# Reading an antibody interface, mutation by mutation

The target, a plasmid stabilization system protein from Cyanobacteriota: MVLRIFISPKATRDLDNISDYLAQNNPDVALRFFDTTRQTIAKLAQTPYLGSLYFSNNSQLEGLRKWKVKGFDKYLIFYLIENEQLIIIRILHVSRNIRKIFNQEN

The starting antibody Fv: VH: EVKLVESGGGLVKLGGSLKLSCAASGFTSDYPWMSWVRQTPEKRLELVAAINRRGAITYYPDTVKGLFTISRDNAKNTLYLQMSRLKSEDTALYYCTRITYEGGEFNYIEYWGQGTSVTVSS VL: DIVLTQSTSSLSASLGDRVTITCRASQDIINFLSWYQQRPDGTVKLLIYYTAFLQSGVPSRFSGSGSGTDYSLTITNLEQEDIATYFCQQSSSFLRRTFGGGTKLEIK

Predicted starting complex, target first:
């Protein structure tokens, strides 16, 4: 069964910001990133437990999982599975201070 | 409620130029993508241009690349399509569309305008 | 580009009938398949998105199904207002979105 896919406002901004950043160098790379991110999320909607658990101190993010964007090994999709839904929480570059970001996440 | 109203269509001679407009009432800047889709006399639908929220990314299929230019003015809630060196195969009904993550749900085209007709004549 | 084939270009059916319109993709589109209704006056309305989800305000007699390369739209209890052309559209390659050739539905 395929889960319904939801994206948080912050993850929407992440996707826009990364895509715009990549487009400054190479618009074709930005288009591939956008498409492969969507395709990776669709794979997760079919097989939601593929991602490994990411443990944080934020209890609102209990059960958070991470998975690499296919073809973009430096970018991680962070998501929750709730009520038969796949909820995209953030899309982040591995160089970011991910622990700090999720301690501030509400 | 958001309404999309296209204008600027009409008769134009081969090799001519035309600028289409699409006014969005109830517009917000939270539309990640807007696009132009045309329907040919054979009733085929094809995407001819797309632009993201900030205008950093534009897309054109090879059939119109270098001939059509999409732009958006978020302050005026308006989308544009500049068409140049028009050919008979550009004759079509041109629809303005917006793509949204409405309700947080990912990836669908939600709203289409009524279309504006372009006829290219010899 | 991903080619969508609607093998039936025209259907004729009676009021109250059940009809099924099919759409085949040239490659796996991972459920990124939508159905649009174009009325005779040219207005276009989204019916179904992500294979099976009903857009708000669309009657429940419309339903969608499929996976991989094979998708379908089913209309039950056909009504006069359902006279339209139905297009499938894939967005698995978002900016290279493509449409099927359309299936024109006529009553009687």
């Amino acid at each position: 069964m395929v889960l319904r896919i939801f994206i948080s406002p912050k993850a929407t901004r992440d996707l826009d910001n990364i895509s715009d950043y990549l487009a400054q160098n190479n618009p074709d790379v930005a288009l591939r990133f956008f498409d492969t991110t969507r395709q990776t999320i669709a794979k997760l909607a079919q097989t939601p437990y593929l991602g490994s658990l990411y443990f944080s101190n934020n209890s609102q993010l209990e059960g958070l999982r991470k998975w690499k964007v296919k073809g973009f090994d430096k970018y991680l999709i962070f998501y929750l599975i709730e009520n038969e839904q796949l909820i995209i929480i953030r899309i982040l570059h591995v160089s970011r201070n991910i622990r700090k970001i999720f301690n501030q996440e509400n | 409620e958001v309404k999309l109203v296209e204008s600027g269509g009409g008769l134009v001679k081969l090799g001519g130029s035309l600028k289409l407009s699409c006014a969005a009432s109830g517009f917000t800047s939270d539309y990640p993508w807007m696009s132009w889709v045309r329907q040919t006399p054979e009733k085929r639908l094809e995407l001819v241009a797309a632009i993201n929220r900030r205008g950093a990314i534009t897309y054109y299929p090879d059939t119109v690349k270098g001939l059509f230019t999409i732009s958006r003015d978020n302050a005026k809630n308006t989308l544009y399509l500049q068409m140049s060196r028009l050919k008979s195969e550009d004759t079509a009904l041109y629809y303005c569309t917006r793509i949204t993550y409405e309700g947080g749900e990912f990836n669908y085209i939600e709203y289409w305008g009524q279309g504006t007709s372009v006829t290219v004549s010899s | 580009d991903i080619v969508l084939t609607q093998s039936t270009s025209s259907l004729s059916a009676s009021l109250g009938d059940r009809v099924t319109i099919t759409c085949r993709a040239s490659q796996d589109i991972i459920n990124f398949l939508s159905w649009y209704q174009q009325r005779p006056d040219g207005t276009v309305k989204l019916l179904i998105y992500y294979t099976a989800f009903l857009q708000s305000g669309v009657p429940s007699r419309f339903s969608g199904s499929g996976s991989g390369t094979d998708y379908s739209l089913t209309i039950t209890n056909l009504e006069q207002e359902d006279i339209a052309t139905y297009f499938c559209q894939q967005s698995s390659s978002f900016l290279r979105r493509t449409f099927g050739g359309g299936t024109k539905l006529e009553i009687k």

The site spans a strand (Arg4 to Ile7), a helical stretch bearing acidic Asp16 and Asp20, and another presenting Leu31, Phe34, Arg38 and Gln39. Target residues have no prefix; H: and L: mark the antibody's heavy and light chains, each numbered sequentially.

All structures and outcomes here are computed, not measured in an assay. Each step mutates the baseline, the best design so far.

## Step 1

True or false: glutamate in place of L:Ser91 and tryptophan in place of L:Phe94 weaken binding.

Prediction: True. Tryptophan keeps phenylalanine's contacts, but glutamate, despite its complementary charge, loses serine's side-chain hydrogen bond to Arg38 and forms no salt bridge. Size may matter more than charge here.

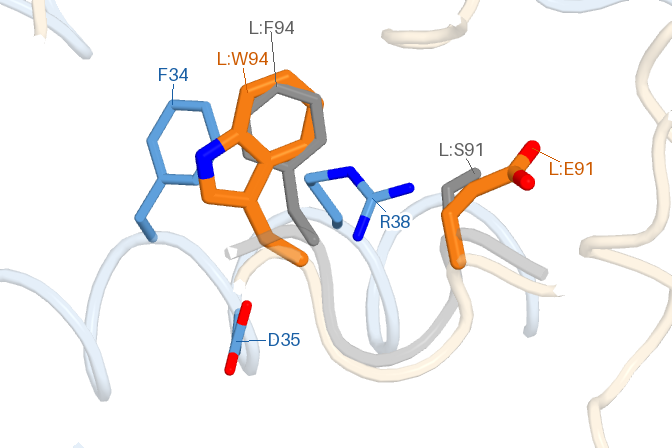
Glutamate at L:91 and tryptophan at L:94 near Phe34, Asp35 and Arg38, with old side chains gray, new ones orange and target residues blue. Dashes in these pictures mark polar contacts in a single prediction; a bond that most other predictions lack is treated as absent in the text.

## Step 2

Is binding tighter or looser with aspartate in place of H:Glu105, lysine in place of L:Phe32, tyrosine in place of L:Phe53 and glutamine in place of L:Ser91?

Prediction: Much looser. Lysine brings positive charge near Arg38, probably repelling it, and serine's side-chain bond disappears again. The shorter aspartate keeps the Arg4 salt bridge but loses Phe6.

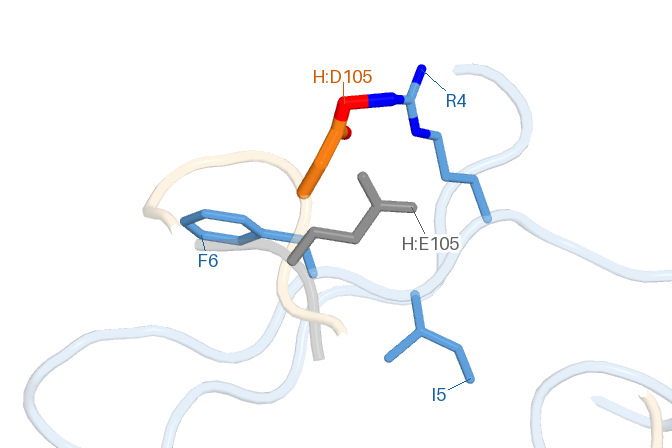
Aspartate at H:105, with Arg4, Ile5 and Phe6.

## Step 3

Are lysine in place of H:Ile57 and serine in place of L:Tyr49 a gain or a loss for binding?

Prediction: Seemingly a loss. Isoleucine covers Ser19, Ala23, Ala30 and Leu31, whereas lysine reaches only Ala23, suggesting that this largely nonpolar patch disfavors charge. Serine also forfeits tyrosine's hydrogen bond to Arg4.

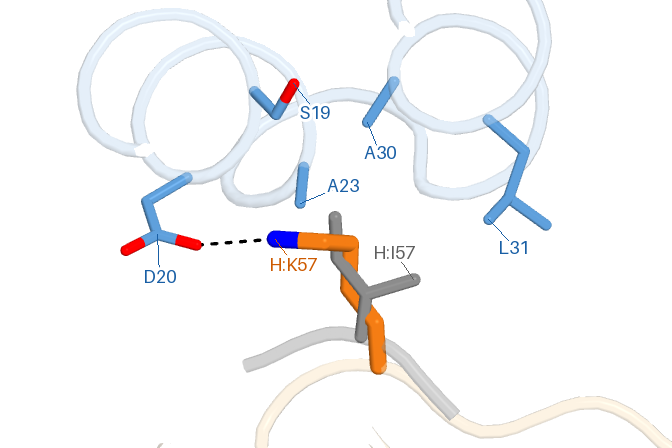
Lysine at H:57, with Ser19, Ala23, Ala30 and Leu31.

## Step 4

With methionine in place of H:Asn107 and glutamine in place of L:Phe32, does the antibody lose or gain affinity?

Prediction: It loses affinity. Methionine newly reaches Phe34, but glutamine gives up Arg38. An aromatic face at L:32 may suit that arginine better than a flexible polar chain.

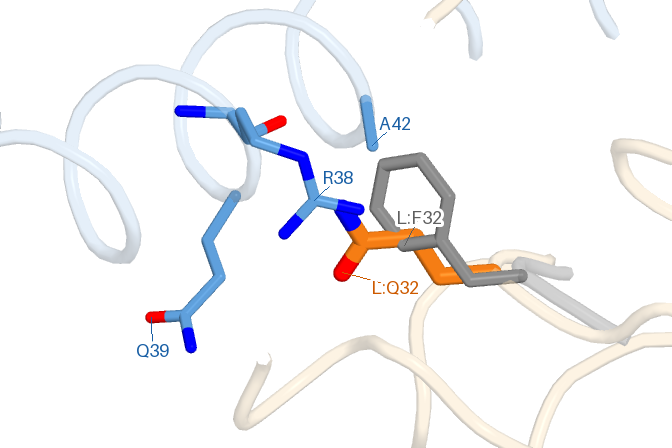
Glutamine at L:32, with Arg38, Gln39 and Ala42.

## Step 5

True or false: tyrosine in place of H:Arg54 and asparagine in place of H:Ala56 weaken binding.

Prediction: True. Arginine's hydrogen bond to Asn17 and salt bridge to Asp20 vanish. The new asparagine hydrogen-bonds to Asp20, but H:Asn52 stops doing so, apparently leaving a poorer polar network overall.

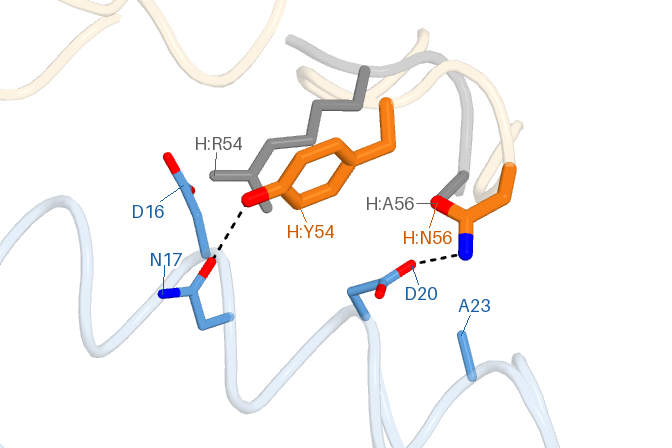
Tyrosine at H:54 and asparagine at H:56, with Asn17 and Asp20.

## Step 6

Is binding tighter or looser with isoleucine in place of H:Ala56, alanine in place of H:Asn107, leucine in place of L:Ile30 and tyrosine in place of L:Ser92?

Prediction: Tighter, and all four mutations enter the baseline. Tyrosine lies against Gln39 while preserving the backbone hydrogen bond, and leucine trades Ala42 for Lys43. Isoleucine stays against Asp20; alanine makes no lasting contact. Better coverage around Gln39 may help, though no mutation is tested alone.

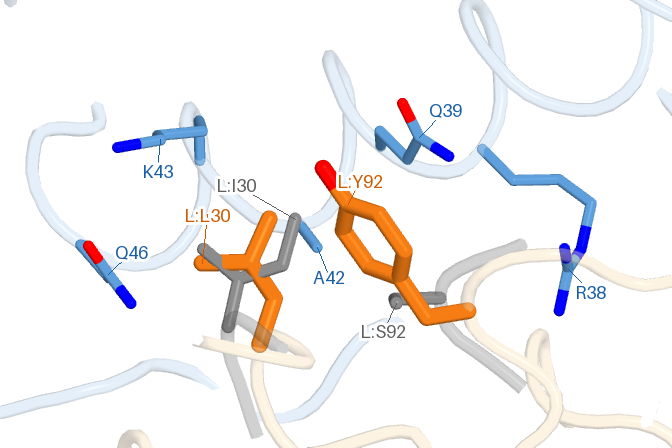
Leucine at L:30 and tyrosine at L:92, with Gln39, Ala42 and Lys43.

## Step 7

Are phenylalanine in place of both H:Tyr108 and L:Leu30, asparagine in place of L:Tyr49 and alanine in place of L:Phe53 a gain or a loss?

Prediction: Seemingly a loss. H:Phe108 adds contact with Arg38, but all three light-chain positions disengage. Losing leucine's fit against Gln39 and Lys43 plausibly contributes.

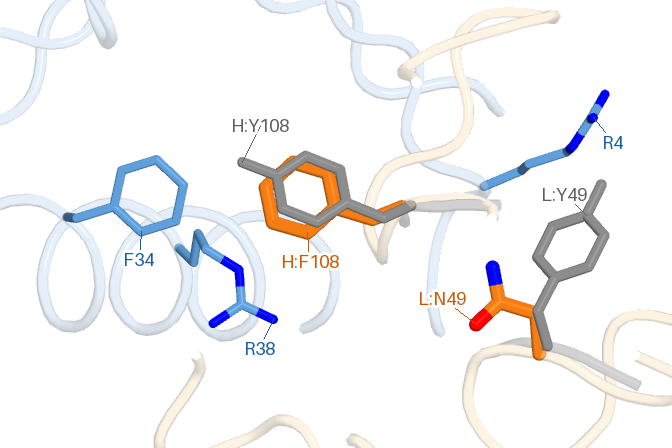
Phenylalanine at H:108 and asparagine at L:49, with Arg4, Phe34 and Arg38.

## Step 8

Does affinity fall or rise with tyrosine in place of H:Trp33, proline in place of H:Phe106, alanine in place of L:Thr51 and asparagine in place of L:Ser93?

Prediction: Neither appreciably, so the baseline stands. Tyrosine gains a hydrogen bond to Asp16. Proline, lacking an amide hydrogen, loses the backbone bond to Ile5, and it no longer reaches Arg38 or Ile41. These effects may cancel; the light-chain mutations make little or no contact.

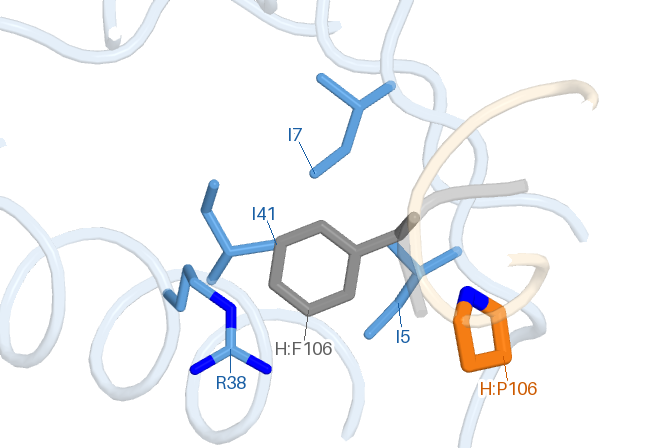
Proline at H:106, with Ile5, Arg38 and Ile41.

## Step 9

True or false: tyrosine in place of H:Trp33 and phenylalanine in place of L:Leu95 weaken binding.

Prediction: False, binding strengthens, and both mutations are kept. Tyrosine again offers its hydroxyl to Asp16 while its ring meets Phe34. Phenylalanine retains Leu31 and adds Phe34, extending the hydrophobic contact. Either or both could explain the gain.

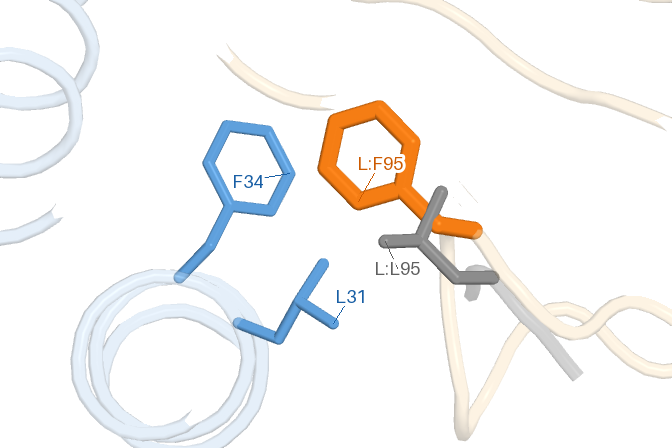
Phenylalanine at L:95, with Leu31 and Phe34.

## Step 10

Relative to the baseline, is binding tighter or looser with lysine in place of H:Arg53 and asparagine in place of L:Phe53?

Prediction: Tighter, so both carry forward. Lysine preserves the Asp16 salt bridge and also nestles against that residue. Asparagine only grazes Arg4, which loses its bond to L:Tyr49 but settles against H:Glu105. H:Tyr101 gains a hydrogen bond to the Ile7 backbone, so the benefit may be partly indirect.

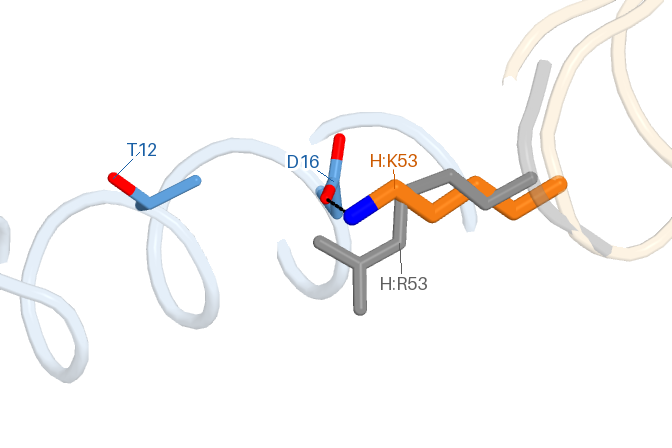
Lysine at H:53, with Thr12 and Asp16.

## Step 11

Would you call proline in place of H:Ile56 and tyrosine in place of H:Phe106 a gain or a loss?

Prediction: Seemingly a loss. Proline still meets Asp20. Tyrosine hydrogen-bonds to the backbones of Ile5 and Arg38 but no longer rests against Arg38 or Ala42, and L:Tyr92 loses its Arg38 bond. New hydrogen bonds may not repay a poorer fit.

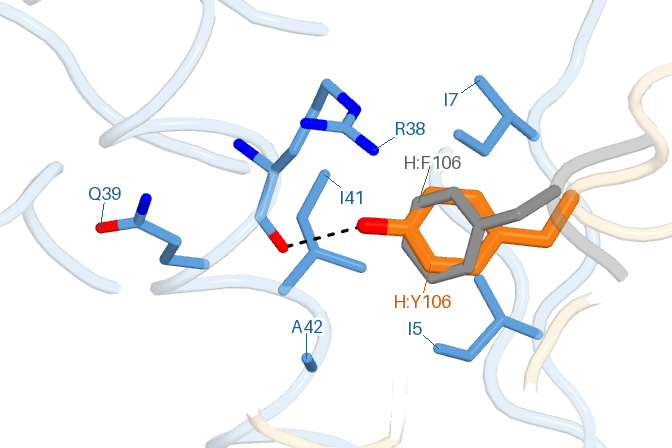
Tyrosine at H:106, with Ile5, Ile7, Arg38 and Ile41.

## Step 12

With threonine in place of L:Tyr92 and tryptophan in place of L:Phe95, does the antibody lose or gain affinity?

Prediction: It loses affinity. Threonine, perhaps too short, drops the side-chain hydrogen bond to Gln39, and the backbone bond to Arg38 goes too. The bulkier tryptophan finds no partners beyond Leu31 and Phe34.

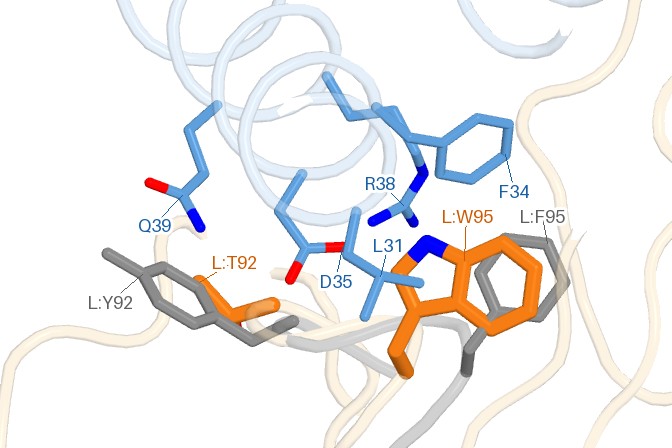
Threonine at L:92 and tryptophan at L:95, with Leu31, Phe34, Arg38 and Gln39.

## Step 13

True or false: aspartate in place of H:Tyr31, arginine in place of H:Lys53, alanine in place of H:Ile56 and leucine in place of H:Phe106 weaken binding.

Prediction: True. Local contacts do not explain it: H:31 stays off the interface and the others keep their partners. Two mutations reverse earlier changes, however, and the indirect gains of step 10 disappear.

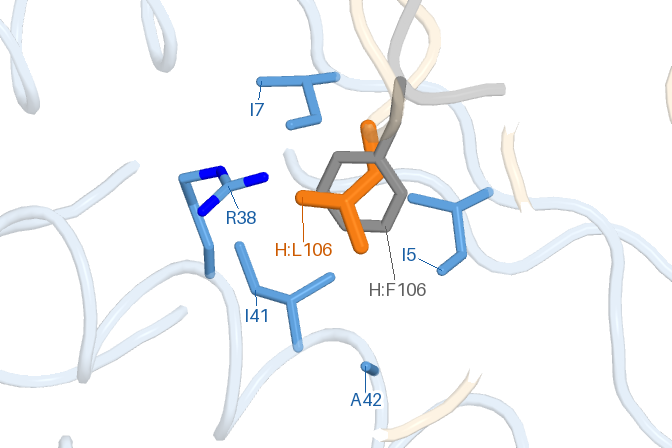
Leucine at H:106, with Ile5, Ile7, Arg38 and Ile41.

## Step 14

Is binding tighter or looser with aspartate in place of H:Tyr101 and leucine in place of H:Glu105?

Prediction: Looser. Aspartate abandons Ile7 and Thr12. Leucine finds new neighbors in Ile7, Arg38 and Ile41 but cannot form the Arg4 salt bridge. The lost polar links to the strand probably outweigh these additions.

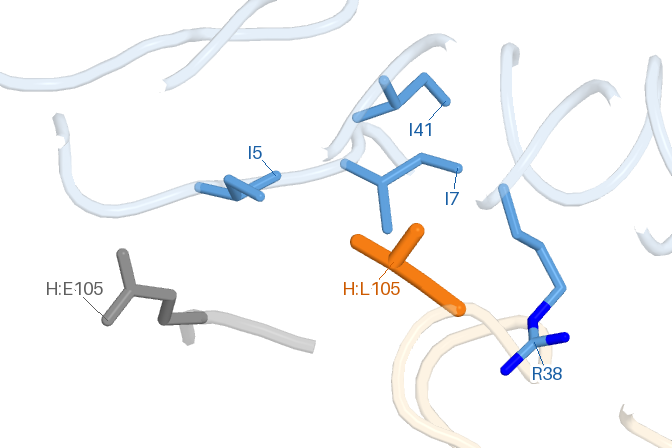
Leucine at H:105, with Ile5, Ile7, Arg38 and Ile41, the old binder overlaid on the new pose.

## Step 15

Are tyrosine in place of H:Arg54 and phenylalanine in place of H:Tyr108 a gain or a loss?

Prediction: Seemingly a wash, and neither is kept. Arginine's bonds to Asn17 and Asp20 go, as does the H:108 contact with Arg38. The contacts leave this tolerance unexplained, but it cautions against blaming step 5 on H:54 alone.

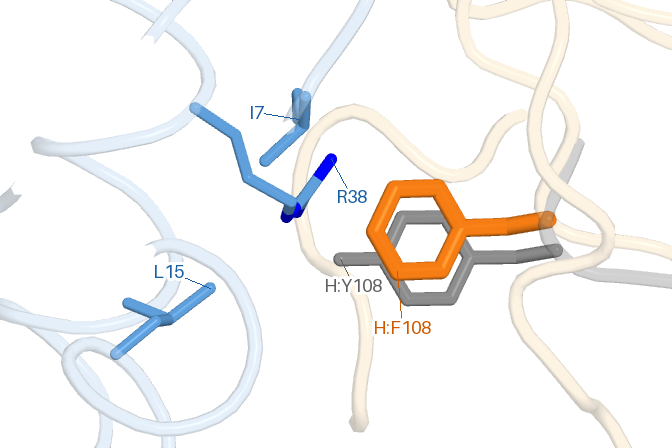
Phenylalanine at H:108, with Ile7, Leu15 and Arg38.

## Step 16

Does affinity fall or rise with glutamate in place of H:Ile57, leucine in place of H:Tyr101, arginine in place of L:Tyr92 and valine in place of L:Phe94?

Prediction: It falls sharply. Glutamate reaches Pro27 and the Leu31 backbone but leaves Ser19, Ala23 and Ala30, again suggesting that charge fits poorly there. The replaced tyrosines' side-chain bonds to Ile7 and Gln39 vanish, while valine keeps its predecessor's partners. Elsewhere, hydrogen bonds to Asp16 and Asp20 break.

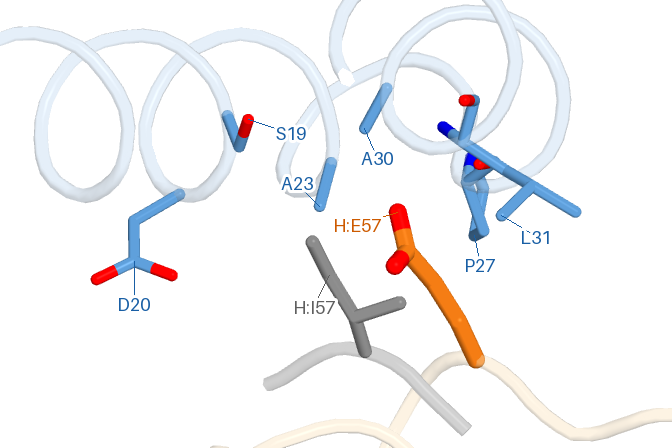
Glutamate at H:57, with Ala23, Pro27, Ala30 and Leu31.

## What this target wants

The best design comes from step 10, retains the mutations of steps 6 and 9, and is predicted to bind far better than the start, with a confidently modelled interface.

Its sequence: VH: EVKLVESGGGLVKLGGSLKLSCAASGFTSDYPYMSWVRQTPEKRLELVAAINKRGIITYYPDTVKGLFTISRDNAKNTLYLQMSRLKSEDTALYYCTRITYEGGEFAYIEYWGQGTSVTVSS VL: DIVLTQSTSSLSASLGDRVTITCRASQDILNFLSWYQQRPDGTVKLLIYYTANLQSGVPSRFSGSGSGTDYSLTITNLEQEDIATYFCQQSYSFFRRTFGGGTKLEIK

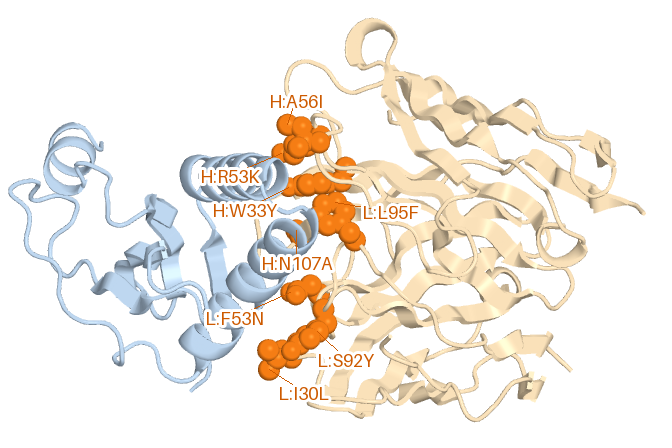
The final complex, target pale blue and binder pale orange, with side chains that differ from the start as orange spheres.

Because mutations come in groups, preferences at single positions are inferences. Along the strand, the predictions favor H:Tyr101 bonding to Ile7, acidic H:Glu105 facing Arg4, and hydrophobic H:Phe106 among Ile5, Ile7 and Ile41. At Asp16 and Asp20 they favor hydrogen-bond donors and positive charge, from H:Tyr33, H:Asn52 and H:Lys53, with nonpolar H:Ile56 and H:Ile57 alongside. From Leu31 to Lys43 they favor aromatic rings at L:32, L:92, L:94 and L:95, with leucine at L:30 and a small serine at L:91.

The predictions disfavor designs with charge at H:57, polar replacements at L:32, longer side chains at L:91, or no tyrosine at H:101.